This antibody Fv sits against its target, an Spx/MgsR family RNA polymerase-binding regulatory protein from Sphingobacteriaceae, mainly through its CDR loops.

Target: MKAKIFGIPNCNSVKKARTWLKDNNIEEDFHDFKKMGIDREHLKKWTAEFGWESVLNRKGTTWRNLDQTVKDKVVDEDSAINLMLENTSAIKRPVVESKKGNTIGYDESIFETTYL

Starting design: VH: EVKLHQSGAELVNPGASVKISCKAPGYDDDDQRVEWVKQRPGHGLEWIGEIDLDDGKTNYNEKFKDKATFTADTSSNTAYMQLSSLTSDDSAVYYCAKIRDDYWGQGTTVTVSS VL: DIELTQSPSSMYASLGERVTITCKASQDINNRLNWFQQKPGKSPKTLIYHADKLVDGVPSRFSGSGSGQDYSLIISSLEFEDMGIYYCLQDKKLPWTFGGGTKLELK

A model of the two together, with the target as the first chain:
């Protein structure tokens, strides 16, 4: 099995996920949001599967520091996707894709259930 | 109480350089931009610039672009600021901060001898 | 650069007094204003962000107000531990700039 993992490599949750995949002999291909950005098609797929409220991180520093007028415009999937295209640090990470399933965020028991 | 740990005080000669380190404890799942701030008695606070610990991108206050150089070691969550061609005007307390997260380092006093 | 003008530069106040410190920006900063407190020998501490939002753990006697170019920090009832220097900072436009500071001393 091969996984695609999206995030920022220095992030603790991403490090934990990559370590877990390595320890379980799962080959991974890493996508760095800060260096490579993200396209609308990936965000549409993730928001359709998880809901935009789950994909957009509104509890972090990136969201806190956005202008209130920008935050007020985020009311649906399309507006959330537009914000995340402009602000990839607001995307919940990691996102992991594989033929066994997709996950958002790192949770060891969800990883075990999904990928083992 | 200190969320960012800075290197110790420096006493240096005019014309020399100094490199100040700023280590964050553990990475969180959010913005990792670190600000550098100068404080001289009678001159208040001045924003020197910032570096993003995730990708090393920098923004400098134009006033300081020929004085300060930022680098980062992303694997250790450590930011560095080098100050060059030191003069007495560079004698100050220098802070690193994650202002967007309300964290400040303890400050590093640089004294340039006359 | 956006200039921030703080007033007053220093003041004396009594315990229990309502204290107001002002910060005027040279242009509209759309509530992108922060307030910091610095006690002698200590690092600055953030009190208020986005003009009127209180940082967690900051006492409720602190508040911020204003819009556009004109902003205020208010201490509703001064306490002894509130002595120190207060700074405003705009984060609307690079380079970020600080006000000149306000030294608050016990009368």

Numbering runs sequentially along each chain. Binder residues are marked VH or VL, and all others belong to the target. Every structure and binding outcome here is a computational estimate, and none has been measured.

In CDR-H1, VH Tyr27 rests on Cys11, and acidic residues meet Gly60, Thr61, Thr62 and Arg93. VH Asp52 and VH Asp54 face Lys34. CDR-H3 lies along Thr61, Arg64 and Asn65, while VL covers Arg64, Asn65 and Asp67. Each variant is compared with the working design, the best so far.

## Variant 1: VH Tyr27

Q: What does VH Y27A do in CDR-H1?

A: The variant is predicted to bind more tightly and becomes the working design. Tyrosine packs against Cys11, whereas alanine only grazes Asn12. However, neighbouring VH Asp28 now packs against Asn12 and hydrogen-bonds to it. Removing the ring may let the loop settle closer.

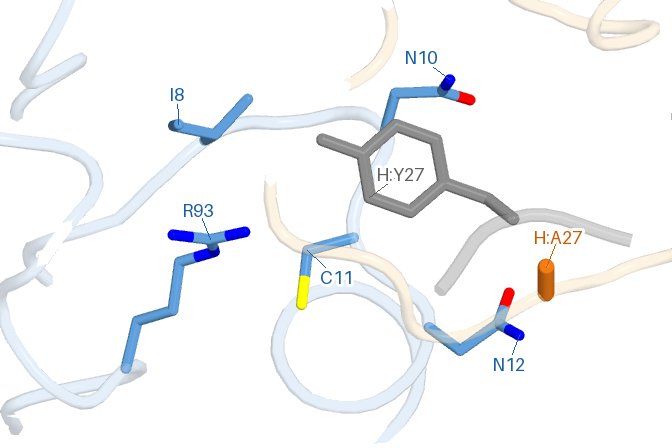
VH Y27A near Asn10, Cys11 and Asn12, with the old side chain gray, the new one orange and target residues blue. In every panel, a dashed line is a polar contact in that particular model; some don't hold up in repeat predictions, and the text doesn't count them.

## Variant 2: VL Asn30

Q: How does VL N30R fare in CDR-L1?

A: Predicted binding is far weaker, and the mutation is dropped. The asparagine lies just within reach of Asp67. Arginine might seem a natural partner for that acid, but the variant has no reliable modelled placement, so the cause is unclear.

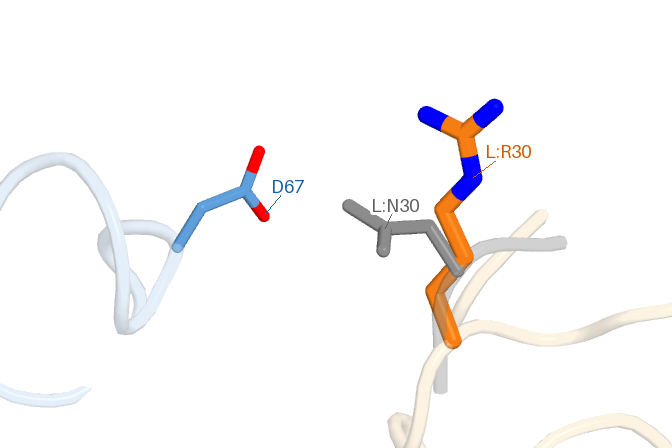
VL N30R with target Asp67.

## Variant 3: VL Arg32

Q: What follows from VL R32Q in the same loop?

A: This variant is predicted to bind much more weakly, so arginine stays. It forms a salt bridge with Asp67 and hydrogen-bonds to the Asn65 backbone. Shorter, neutral glutamine cannot supply the charge pair, a plausible cause, though its complex is too uncertain to inspect.

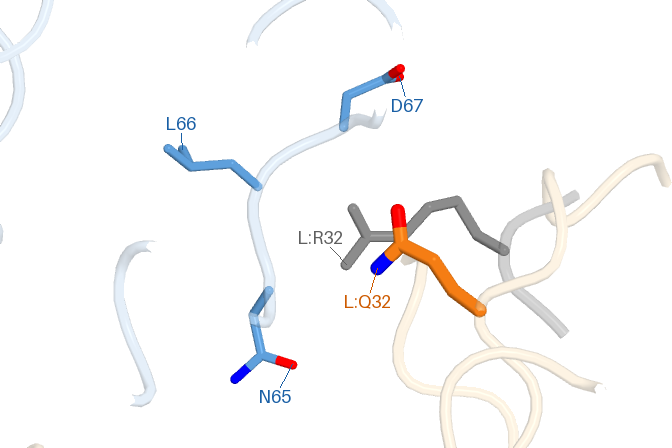
VL R32Q with target Asn65, Leu66 and Asp67.

## Variant 4: VH Asp102

Q: What happens with VH D102L in CDR-H3?

A: Weaker binding is predicted, and the working design stands. Aspartate's salt bridge with Arg64 gives way to a glancing leucine contact. VH Asp101 takes over the bridge, but VH Asp28 loses its hold on Asn12. Leucine apparently offers too little packing in return.

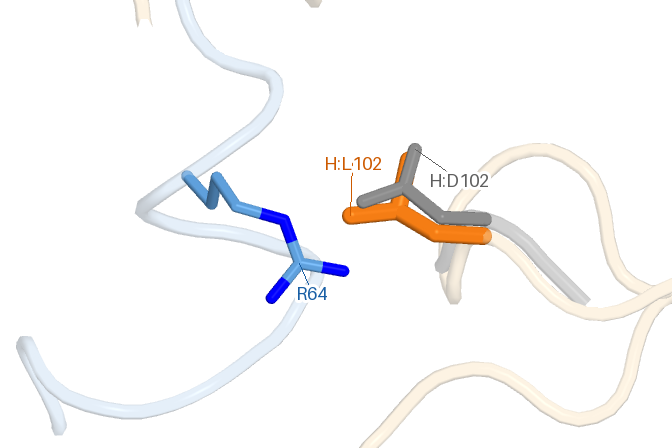
VH D102L with target Arg64.

## Variant 5: VL Tyr49

Q: What is the effect of the framework mutation VL Y49R?

A: The variant is predicted to bind more weakly and is set aside. Tyrosine packs against Arg64, while arginine puts another positive charge beside it. Lost packing and repulsion probably both matter, even though VH Asp101 gains a salt bridge with Arg64.

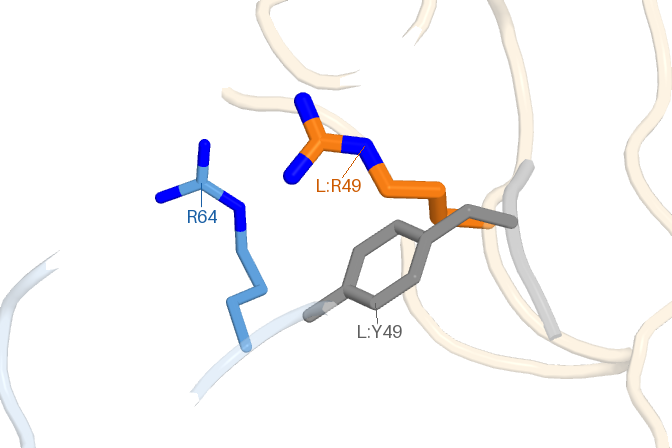
VL Y49R with target Arg64.

## Variant 6: VH Asp29

Q: How does VH D29L fare in CDR-H1?

A: It is predicted to weaken binding and is not kept. In the working design, this aspartate only brushes Thr61 and Arg93. Leucine's backbone hydrogen-bonds to Arg93, but VH Asp28 shifts from Asn12 to Ser13. That rearrangement may cost more than it gains.

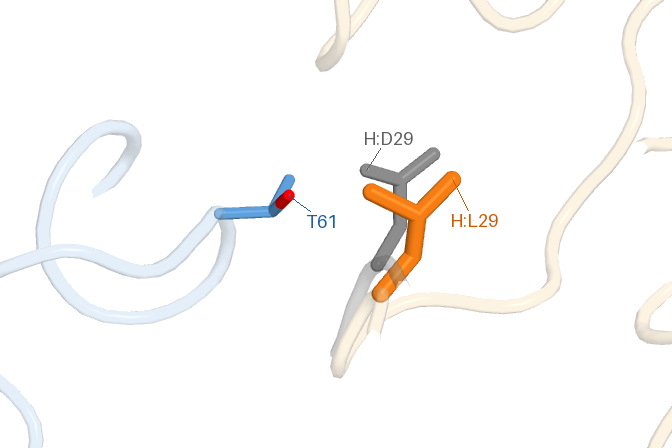
VH D29L with target Thr61.

## Variant 7: VH Asp102

Q: What does VH D102E do?

A: The model predicts weaker binding, so aspartate remains. Glutamate keeps the Arg64 salt bridge, yet VH Gly26 loses a backbone hydrogen bond to Asn12, and VH Asp28 stops packing there. The longer side chain may shift how the Fv sits.

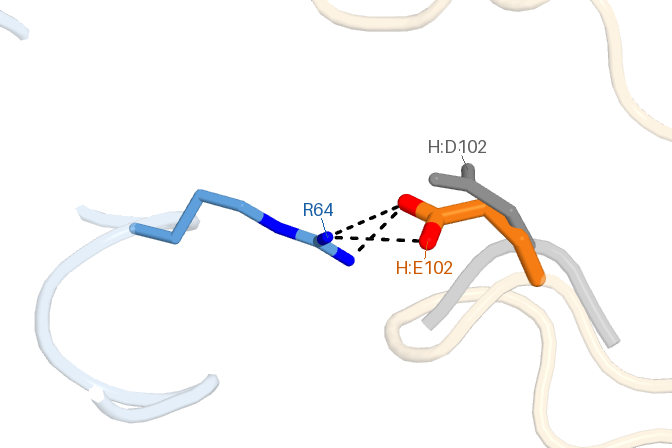
VH D102E with target Arg64.

## Variant 8: VH Asp30

Q: What comes of VH D30Q in CDR-H1?

A: The variant is predicted to bind more weakly and is discarded. Aspartate nestles against Gly60, Thr61 and Thr62, hydrogen-bonding to both threonine backbones and the Thr62 side chain. Glutamine merely skims Thr61 and Arg93. A short carboxylate seems well suited to these closely spaced hydrogen-bond donors.

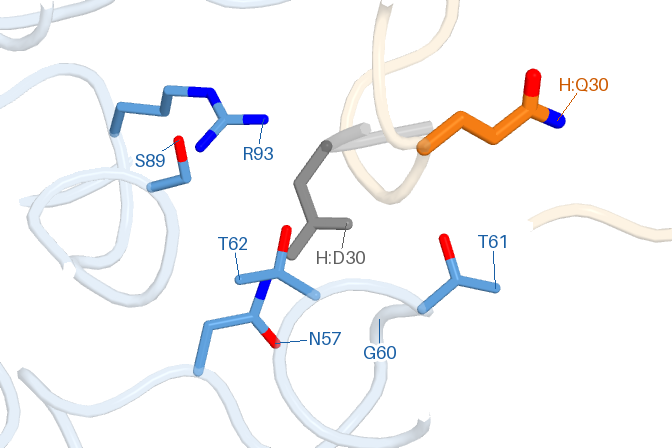
VH D30Q with target Gly60, Thr61, Thr62 and Arg93.

## Variant 9: VL His50

Q: What happens with VL H50V in CDR-L2?

A: Predicted binding weakens, and histidine stays. Both side chains pack against Asn65, but with valine the salt bridge between VL Arg32 and Asp67 disappears, as does the VH Gly26 bond to Asn12. Histidine may help position its neighbours.

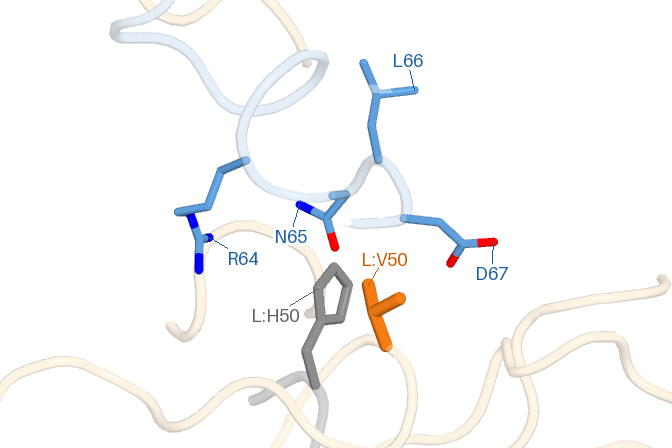
VL H50V with target Arg64, Asn65 and Asp67.

## Variant 10: VH Asp31

Q: How does VH D31A fare in CDR-H1?

A: This variant is predicted to bind more weakly and is not carried forward. Alanine packs against Thr61 as aspartate does, but VH Asp30 loses its hydrogen bond to the Thr62 side chain. VH Asp31 may therefore help hold the loop in shape.

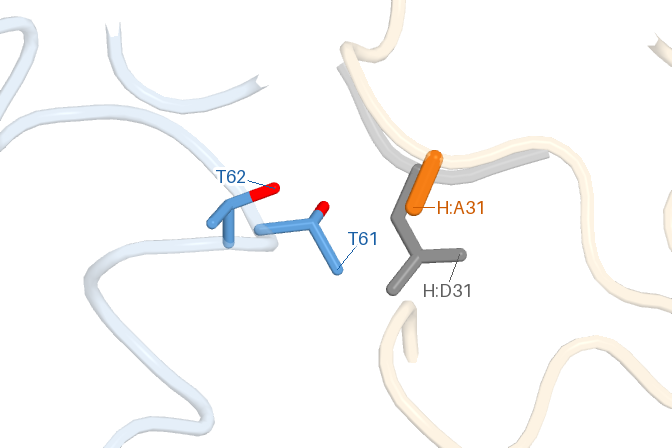
VH D31A with target Thr61 and Thr62.

## Variant 11: VH Ile99

Q: What is the effect of VH I99E in CDR-H3?

A: Predicted binding is about the same, so the working design stands. Isoleucine hardly reaches Arg64, and glutamate makes no lasting target contact. VH Asp29 gains hydrogen bonds to Thr61, while VH Gly26 and VH Arg100 lose backbone bonds to Asn12 and Asn65, respectively. These changes may cancel out.

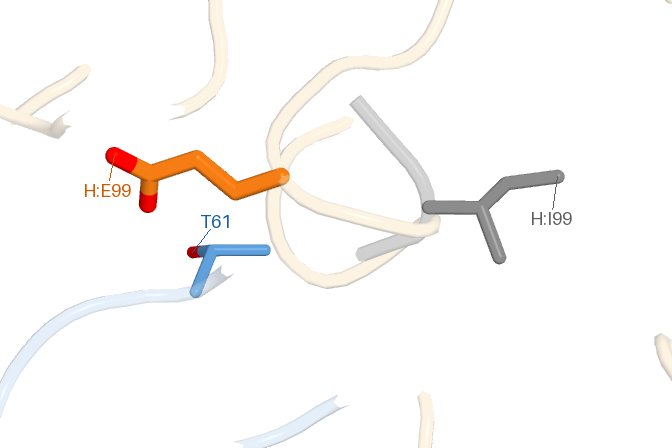
VH I99E with target Thr61, the old binder overlaid on the new pose.

## Variant 12: VL Tyr49

Q: What does VL Y49D do?

A: The variant is predicted to bind far more weakly, and tyrosine is retained. Aspartate could in principle pair with Arg64, but it removes the ring that packs there, and no trustworthy complex emerges. Since both charges fare poorly here, the ring's packing is probably what counts.

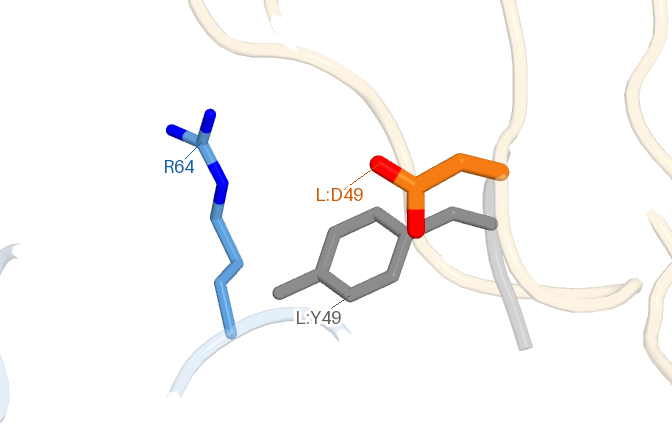
VL Y49D with target Arg64.

## Variant 13: VH Asp102

Q: What follows from VH D102F?

A: Tighter binding is predicted, and this becomes the working design. Phenylalanine packs against Arg64, VH Asp101 takes over the salt bridge, and VL Arg32 gains a hydrogen bond to Asn65. VH Arg100 loses its backbone bond to Asn65. Leucine also hands the bridge to VH Asp101, so the advantage likely lies in the flat aromatic ring, which suits arginine's planar guanidinium group.

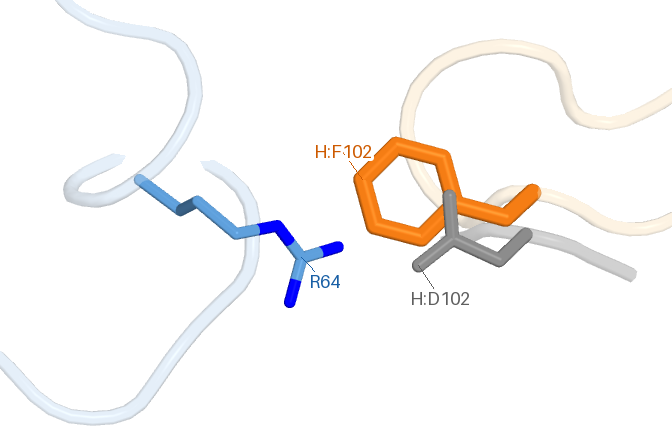
VH D102F with target Arg64.

## Variant 14: VH Asp101

Q: How does VH D101N fare in CDR-H3?

A: The variant is predicted to bind more tightly and becomes the working design. Asparagine gives up the Arg64 salt bridge but keeps the packing and hydrogen bond with Thr61. VH Asp29 now hydrogen-bonds to Thr61, and VH Ala27 bonds backbone to backbone with Asn12. Removing a charge from this acid-rich surface may help CDR-H1 settle.

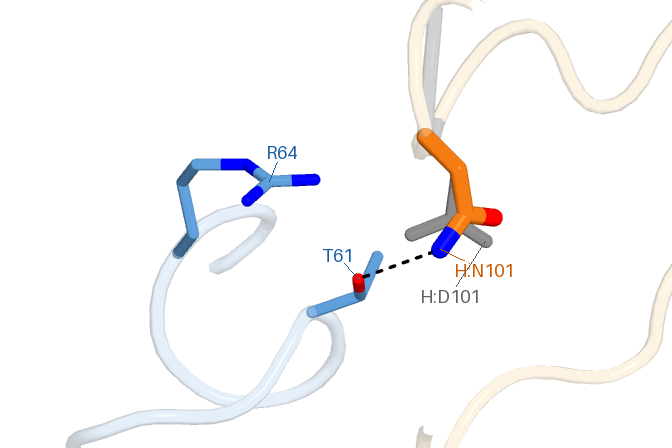
VH D101N with target Thr61 and Arg64.

## Variant 15: VH Asn101

Q: What happens with VH N101Y?

A: Predicted binding falls sharply, so asparagine stays. It fits against Thr61 and hydrogen-bonds there. Tyrosine may be too bulky for that space, although the modelled complex is too doubtful to confirm this.

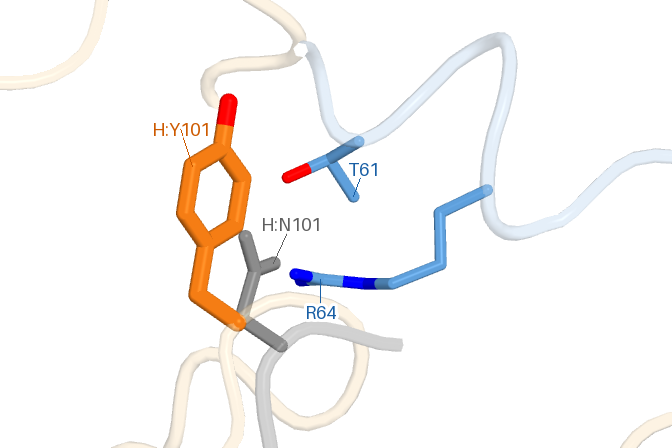
VH N101Y with target Thr61 and Arg64.

## Variant 16: VH Asp29

Q: What does VH D29L do in the current working design?

A: It is predicted to bind much more weakly and is rejected. Leucine again makes a backbone bond to Arg93, VH Asp28 again moves from Asn12 to Ser13, and VH Ala27 loses its bond to Asn12. This time the aspartate's hydrogen bonds to Thr61 are also sacrificed, which may explain the larger penalty.

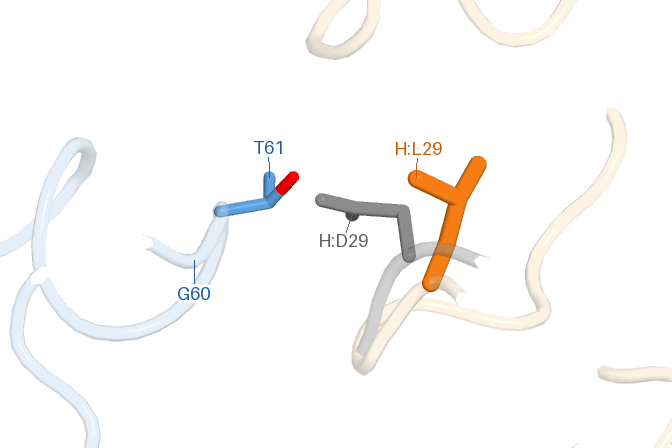
VH D29L with target Gly60 and Thr61.

## The overall best design

The best design carries VH Y27A+D101N+D102F and leaves VL unchanged. It is predicted to bind far more tightly than the starting design, and its interface is modelled with confidence.

Final design: VH: EVKLHQSGAELVNPGASVKISCKAPGADDDDQRVEWVKQRPGHGLEWIGEIDLDDGKTNYNEKFKDKATFTADTSSNTAYMQLSSLTSDDSAVYYCAKIRNFYWGQGTTVTVSS VL: DIELTQSPSSMYASLGERVTITCKASQDINNRLNWFQQKPGKSPKTLIYHADKLVDGVPSRFSGSGSGQDYSLIISSLEFEDMGIYYCLQDKKLPWTFGGGTKLELK

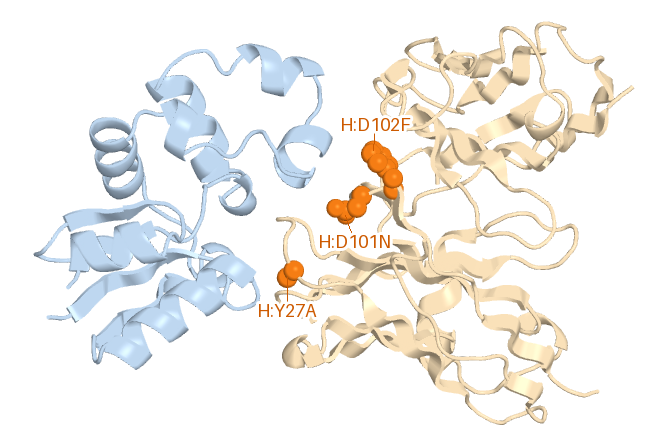
The final complex, with the target pale blue, the binder pale orange and the side chains that differ from the start as orange spheres.

## What this target wants

Near Asn10 and Asn12, the predictions favor small alanine over tyrosine at VH 27, with its backbone and VH Asp28 bonding to Asn12. Around Thr61 and Thr62, they favor short polar side chains: aspartates at VH 29, 30 and 31, and neutral asparagine at VH 101.

At Arg64, aromatic packing from VH Phe102 and VL Tyr49 is preferred to the charged alternatives tried. Asn65 and Asp67 are served by the long, positive VL Arg32, supported by VL His50. VH Arg100 also packs against Asn65, and VH Asp52 and VH Asp54 pair with Lys34, though these positions are untested.

The predictions argue against replacing the aspartates at VH 29 to 31, adding bulk at VH 101 or placing arginine at VL 30. They also disfavor removing the charge at VL 32 or trading the VL 49 ring for either charge. A nearby opposite charge is not enough reason for a mutation, since this target appears to reward the shape of a side chain and its effect on neighbouring contacts.